Biochemist: The target is a C40 family peptidase from Streptosporangiales, possibly just one domain of it: MRLPRVAADQYNAGTHIPRFQLQPGDLLFFAINPRNPATIHHVGIYHGRGRMIHAPHTGDVVRISQFTGNPYRERQYIGAARPAFRTTEA

The starting design is a 90-residue minibinder: QLSNAGLSDDIIAKALEKAKPKEYKEGDVGKPVPLVDAKGNKRKLVAVKLKDDLYAAIVKKPDKDGKPVATVIARKEDGKYKIIAMVFMQ

Computed backbone of the complex, before any changes:
Amino acid sequence: MRLPRVAADQYNAGTHIPRFQLQPGDLLFFAINPRNPATIHHVGIYHGRGRMIHAPHTGDVVRISQFTGNPYRERQYIGAARPAFRTTEA
Amino acid sequence: QLSNAGLSDDIIAKALEKAKPKEYKEGDVGKPVPLVDAKGNKRKLVAVKLKDDLYAAIVKKPDKDGKPVATVIARKEDGKYKIIAMVFMQ
Repeated sequence: MRLPRVAADQYNAGTHIPRFQLQPGDLLFFAINPRNPATIHHVGIYHGRGRMIHAPHTGDVVRISQFTGNPYRERQYIGAARPAFRTTEA
Repeated sequence: QLSNAGLSDDIIAKALEKAKPKEYKEGDVGKPVPLVDAKGNKRKLVAVKLKDDLYAAIVKKPDKDGKPVATVIARKEDGKYKIIAMVFMQ
């Protein structure tokens, strides 16, 4: 079983990005219930032009996939967060 | 700065150098590159060019259907990859 708390923590810790402000590198989060971050089960990295880099559940290779306009991805999309910039890792 | 301290910037940067990531179209990515973290865990890294000097990578468990362990954003400067964000998923 996945540990959805880790993904939810990452979503809650980042600066949330409205869809029209997505930039390449933003994290995209997908939840069984898009009103409940605890149900996040999938994460992608925005590539641009409505596409993302992710590891899909079926087929299970990392790939670039269209997420905007895809009914399955759009239904579960809960939001985006910009990763915290690392400044002091030794 | 979270739970998976075995993935250092140096380990990731060296894997990116081996991956030689480029821009890919939908449905395509570069081949996974193996890496071993500082704790001895085997991983695979898949990387793509996002835009300009910015790159994204997913570090995952080595199985074909292996789950993501971390997402990485890097900037390529003078032929070297500098990790600017690393977000752990497990």

Where do they meet?

Structural biologist: The binder's strands cover a largely hydrophobic patch formed by the target's L27, V43, I45, I53 and V62. Around it lie the target's P24, H47 and I64, a helix carrying L3, A7 and Q10, and a loop carrying F85 and R86. All structures and binding effects here are inferred by computation, not observed. Each mutant is compared with the template, the best design up to that point.

Biochemist: What does K49H/I84V do to the starting design?

Structural biologist: It is predicted to weaken binding. The binder's K49, in strand 2, only grazes target H47, and histidine finds no stable partner. In strand 5, valine still meets target F85 but loses I84's backbone hydrogen bond to target R86. The binder also shifts, and its G27 loses a backbone bond to target I64. Those losses may explain the result, though neither swap can be singled out.

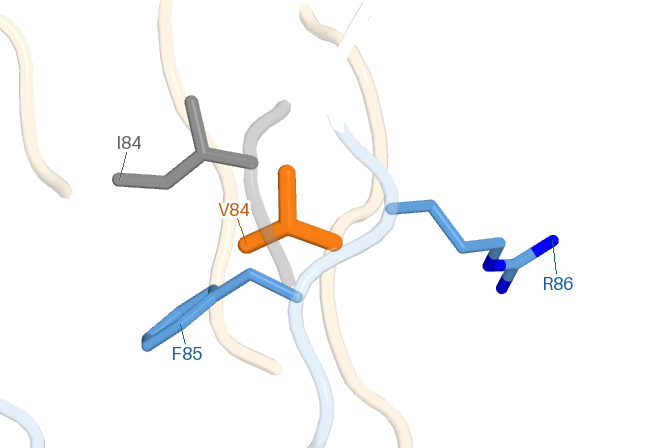
I84V beside target F85 and R86, with the old side chain gray, the new one orange and target residues blue. Here and below, any dashes link polar atoms that lie close in one sampled model; the text counts only contacts that most of the models share.

Biochemist: And K60L/I84L?

Structural biologist: Predicted affinity rises, and this becomes the template. Leucine at binder position 84 keeps both the contact with target F85 and the backbone bond to R86. In strand 3, K60 only brushes target V62, while leucine lightly touches A55 as well. The binder's I73 and A85 now lie against target F85, and its I58 reaches target I45. Fuller hydrophobic packing is a plausible cause, but the swaps share the credit.

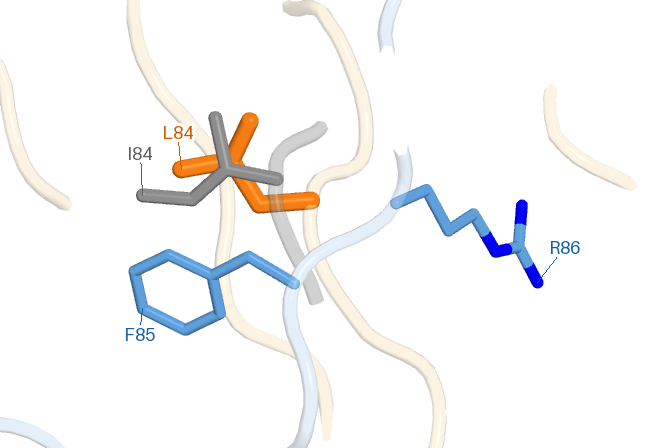
I84L with target F85 and R86.

Biochemist: What happens with L50G?

Structural biologist: The calculation strongly disfavors it. The binder's L50, in strand 2, rests against target P24 and H47, and with glycine there the binder can no longer be placed reliably. Glycine removes that nonpolar contact and tends to destabilize strands, so both the interface and the fold may suffer.

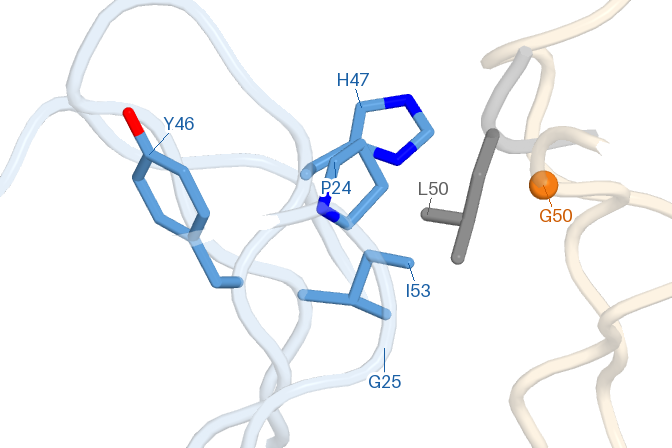
L50G with target P24, G25, Y46, H47 and I53.

Biochemist: How about V29A/L50Y?

Structural biologist: That is a far poorer predicted binder. Tyrosine keeps leucine's target partners and adds G25 and I53. The binder's loop residue V29 skims target V62 and R63, whereas alanine settles against V62. But the whole binder moves: its E26 and G27 lose hydrogen bonds to the backbone of target Q66 and I64, and its A56 leaves target I45. The ring may be too bulky, although V29A could contribute. Extra contacts at one residue need not improve an interface.

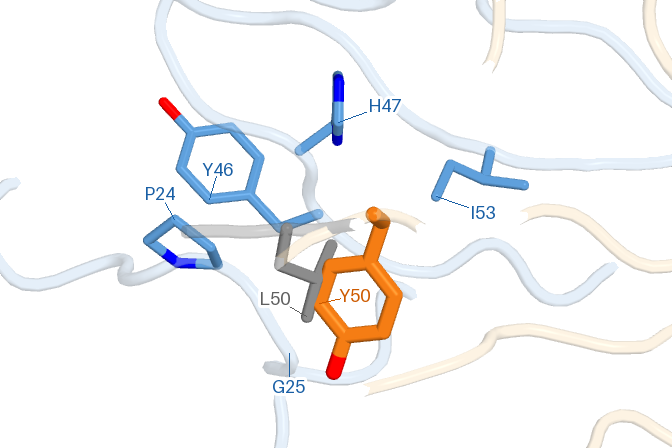
L50Y with target P24, G25, Y46, H47 and I53.

Biochemist: What about M86L?

Structural biologist: Predicted binding is essentially unchanged, so the template stays. Either residue at this strand 5 position makes only glancing contact with target R86, which suggests the side chain contributes little. Some contacts lapse elsewhere, including binder E26's bond to target Q66, at no evident cost.

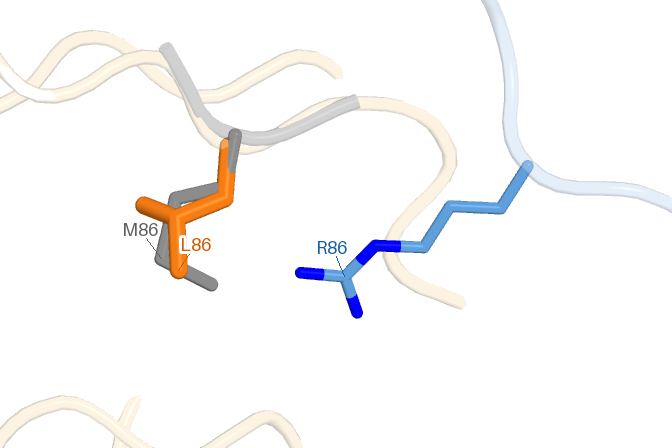
M86L next to target R86.

Biochemist: And T71L?

Structural biologist: The predicted effect is positive, and T71L joins K60L/I84L in the template. Binder position 71, in strand 4, faces target L27 and I45 before and after. Leucine replaces a small, hydroxyl-bearing side chain with a larger nonpolar one, which probably fits these hydrophobic neighbors better. The binder's L60 also closes on target V62 and its K67 on target L3, while its I58 leaves target I45. With only one swap, the gain belongs to T71L.

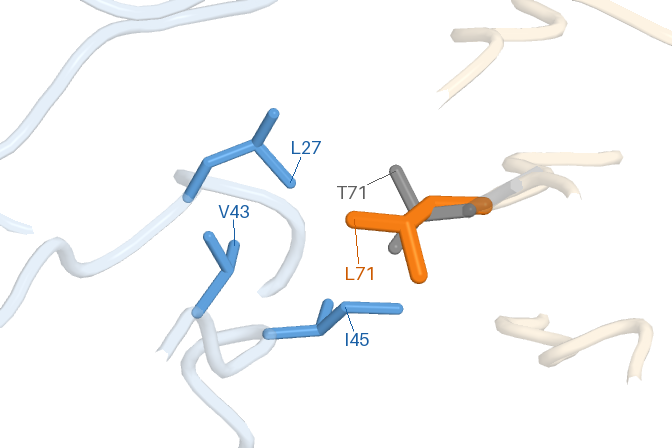
T71L with target L27, V43 and I45.

Biochemist: How does M89F fare?

Structural biologist: Predicted affinity falls. The binder's M89, in the tail after strand 5, nestles among target A7, Q10 and V43. Phenylalanine keeps V43 but trades the others for L3 and V6, and binder K67 loses target L3. A rigid ring seems unable to follow the path of a flexible methionine.

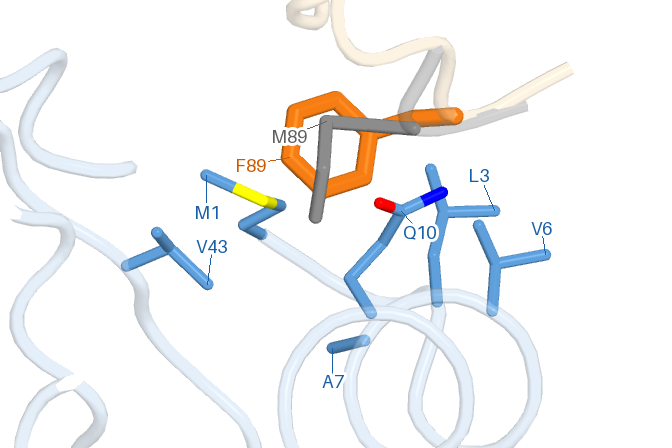
M89F with target M1, L3, V6, A7, Q10 and V43.

Biochemist: And M89Y?

Structural biologist: It is disfavored by the calculation too. Tyrosine gives up all of methionine's partners and meets only target L3. The binder's L71 and V87 come away from target L27, and its K67 from target L3. Both aromatic results suggest that this spot suits a slender side chain.

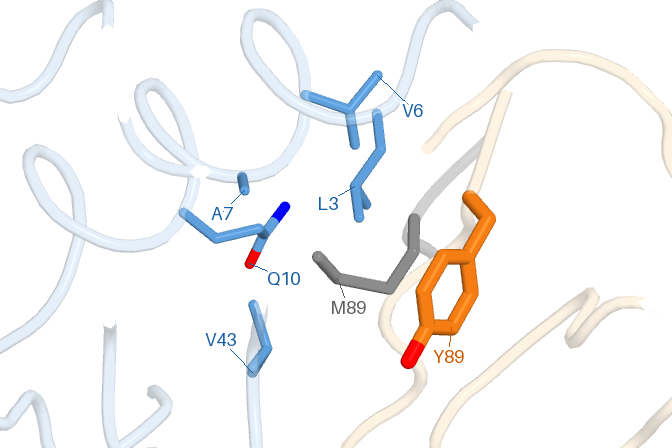
M89Y with target L3, V6, A7, Q10 and V43.

Biochemist: What is the effect of D9K?

Structural biologist: It is predicted to weaken binding. The binder's D9, in helix 1, forms a salt bridge with target R86, while lysine has no lasting contact. Binder L84 also loses its backbone bond to that arginine, and binder M89 leaves target Q10. Losing the charge pair is the likely cause, perhaps compounded by repulsion.

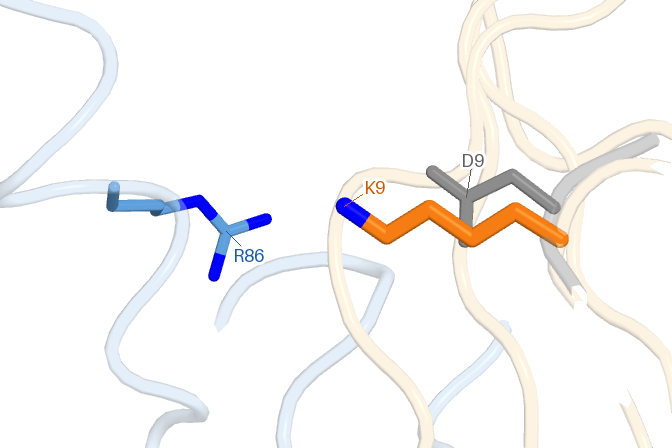
D9K near target R86.

Biochemist: What about L2R/D9G?

Structural biologist: This mutant is a poorer predicted binder. Binder position 2, in a loop, makes no consistent target contact as leucine or arginine. Glycine at 9 merely grazes target R86, so the salt bridge is gone, and contacts with target L3, L27 and F85 drop away elsewhere. That fits D9K in suggesting that the acid matters, though glycine may also loosen the helix and L2R cannot be excluded.

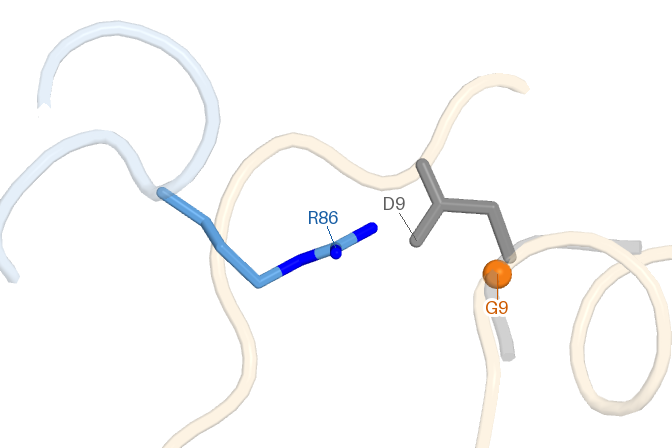
D9G near target R86.

Biochemist: And K25L/I58M?

Structural biologist: The prediction hardly moves, and the template is kept. In strand 3, methionine retains I58's contacts with target H54 and V62 and exchanges I53 for I45, one hydrophobic partner for another. The binder's loop residue K25 brushes target I64, and leucine brushes R51 too. Nearby, binder D28 gains a salt bridge to target R63 and binder Y24 a backbone bond to target H47, while binder E26 loses its bond to target Q66. The gains and losses may cancel.

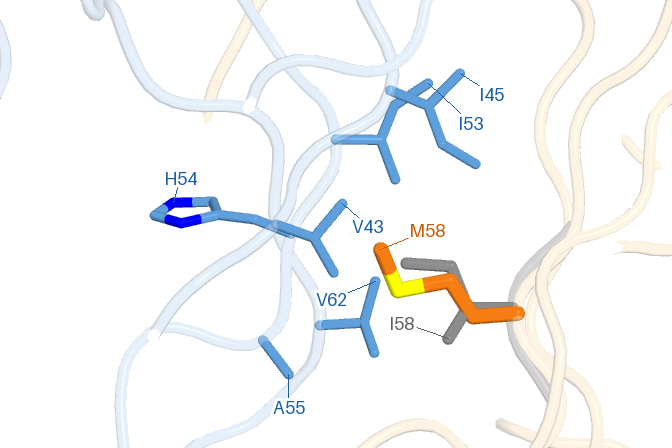
I58M with target V43, I45, I53, H54, A55 and V62.

Biochemist: Does V46I change anything?

Structural biologist: The predicted effect is neutral, so it is not carried forward. Valine and isoleucine both lean on target V62 from strand 2, and the extra carbon appears to be tolerated. Binder K44 gains a salt bridge to target D60, while binder L60 slips off target V62.

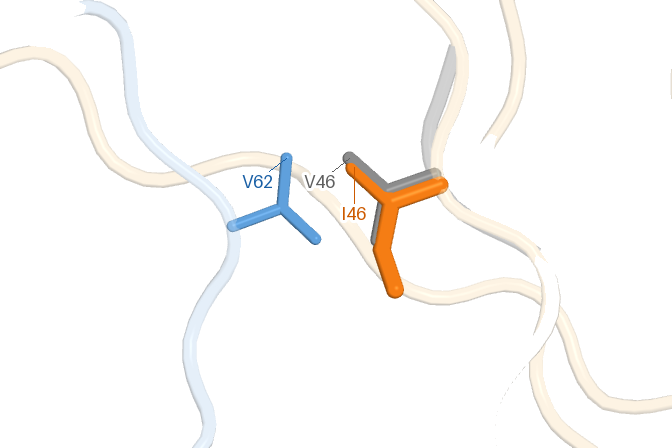
V46I against target V62.

Biochemist: What of Y24H/D65S?

Structural biologist: It comes out level with the template in the calculation and is not kept. Both positions are in binder loops. Y24 lightly touches target H47 and I64, whereas histidine makes a backbone hydrogen bond to H47. D65 skims target G59, and serine skims T58 as well. Binder V29 gains a backbone bond to target V62, but binder L60 and K67 lose their contacts with target V62 and L3. These edges seem to rearrange with little net effect.

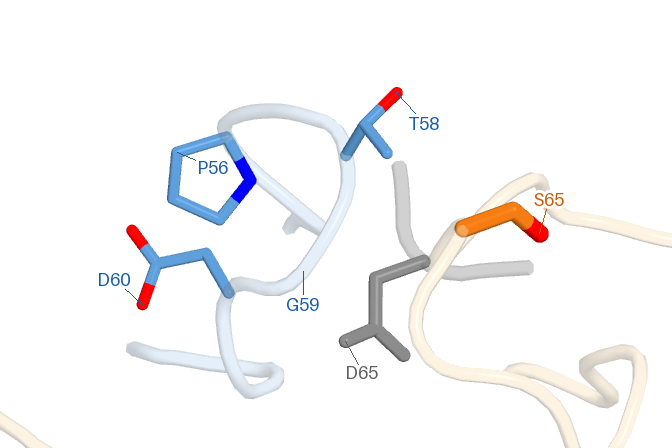
D65S with target P56, T58, G59 and D60.

Biochemist: And K25L alone?

Structural biologist: Predicted affinity holds steady, as does the template. Where lysine grazes target I64, leucine makes a backbone hydrogen bond to target R51. Binder Y24 again bonds to target H47, while contacts with target Q66, L3 and Q10 are lost. Since K25L is neutral by itself, I58M was probably close to neutral in the earlier pair.

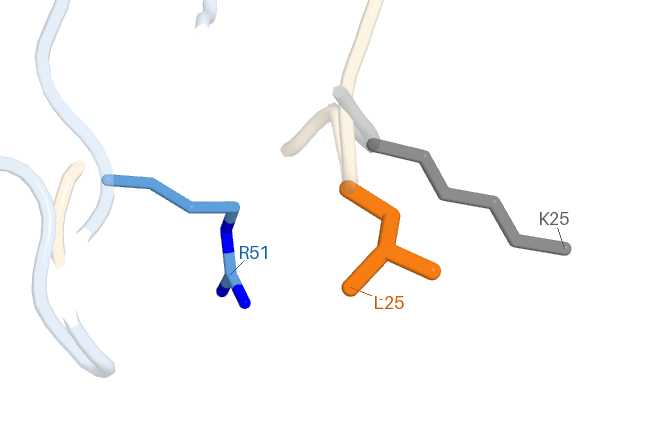
K25L near target R51.

Biochemist: How does G66S/V87F do?

Structural biologist: The predicted effect is negative. The binder's loop residue G66 just reaches target A55 and H57, and serine holds neither. In strand 5, phenylalanine keeps V87's contacts with target Q10 and L27 and adds P83. However, binder L71 loses target L27, and binder I73 moves from target G25 to I45. The ring may crowd its neighbors, or the loop may need glycine's flexibility; this pair cannot tell us which.

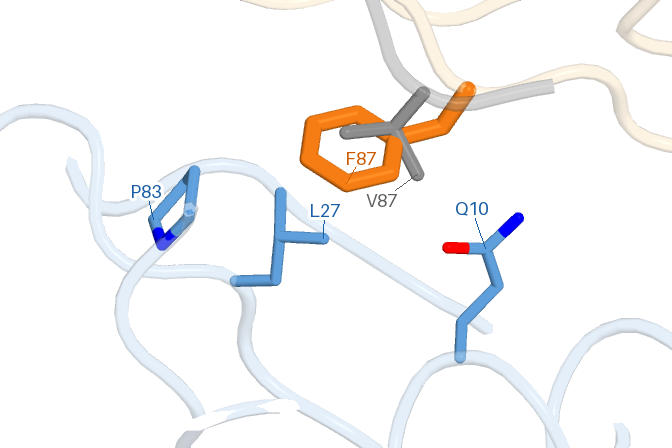
V87F with target Q10, L27 and P83.

Biochemist: What about G27M/V87Q?

Structural biologist: The calculation disfavors it. Methionine in the binder's loop only brushes target I64, without G27's backbone bond, and neighboring E26 loses its bond to target Q66. Glutamine at binder position 87 keeps target L27 but not Q10, and binder L71 again leaves L27. The loop may need a glycine, and a polar amide may suit target L27 poorly, but the two effects are not separated.

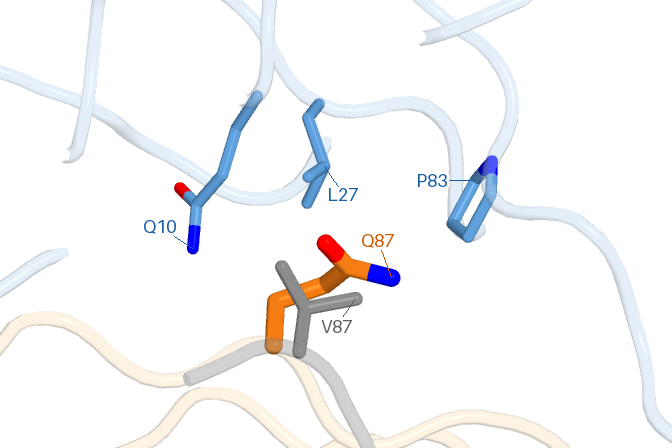
V87Q with target Q10, L27 and P83.

Biochemist: And A56S/I83F?

Structural biologist: Predicted affinity falls sharply. In strand 3, serine touches target I45 just as A56 does. In strand 5, phenylalanine, like I83, has only slight contact with target R86. Elsewhere, binder K67, L71 and I73 lose target L3, L27 and F85, while binder Y24 gains target I64. Those changes don't readily explain so large a drop. A hydroxyl against the hydrophobic patch could be costly, or the ring could disturb the binder's fold.

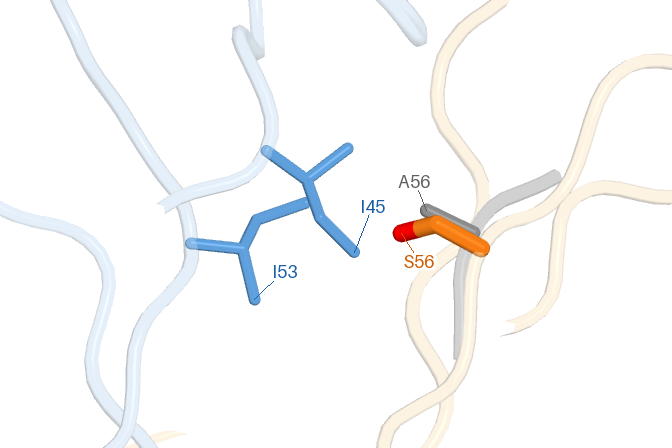
A56S with target I45 and I53.

Biochemist: Which design is best overall?

Structural biologist: K60L/T71L/I84L, a far better predicted binder than the starting design, with a confidently modelled interface: QLSNAGLSDDIIAKALEKAKPKEYKEGDVGKPVPLVDAKGNKRKLVAVKLKDDLYAAIVLKPDKDGKPVALVIARKEDGKYKILAMVFMQ

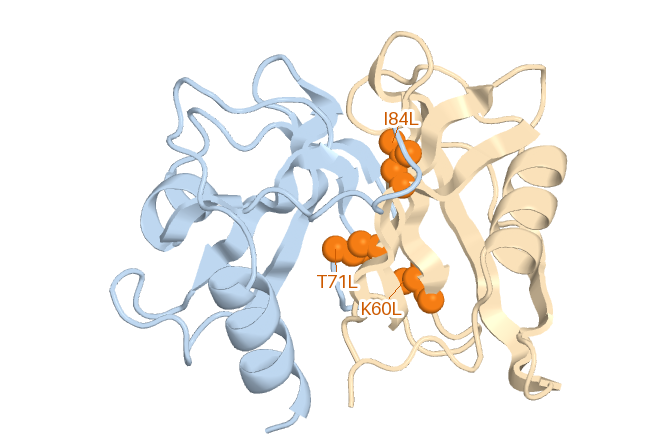
The final complex, with the target pale blue, the binder pale orange and side chains that differ from the start as orange spheres.

Biochemist: So what does this target want from a binder?

Structural biologist: The predictions favor aliphatic side chains over its hydrophobic patch. The clearest cases are leucine at binder position 71, against target L27 and I45, and leucine at 50, against target P24 and H47. Leucines at 60 and 84, facing target V62 and F85, are favored as a pair. Binder position 89 prefers flexible methionine among target A7, Q10 and V43, and position 9 prefers aspartate opposite target R86.

On less direct evidence, the predictions favor keeping the binder's small A56 against target I45, its V87 against target L27, and the backbone bonds from its G27 and L84 to target I64 and R86. Conservative hydrophobic swaps at binder positions 46, 58 and 86 appear tolerated, as do the loop swaps at 24, 25 and 65, but bring no predicted gain.

The calculations argue against glycine at binder position 50, losing the acid at 9, and aromatic rings at 89. Rings at 50, 83 and 87 and polar residues at 56 and 87 also deserve caution, though each appears only alongside another swap.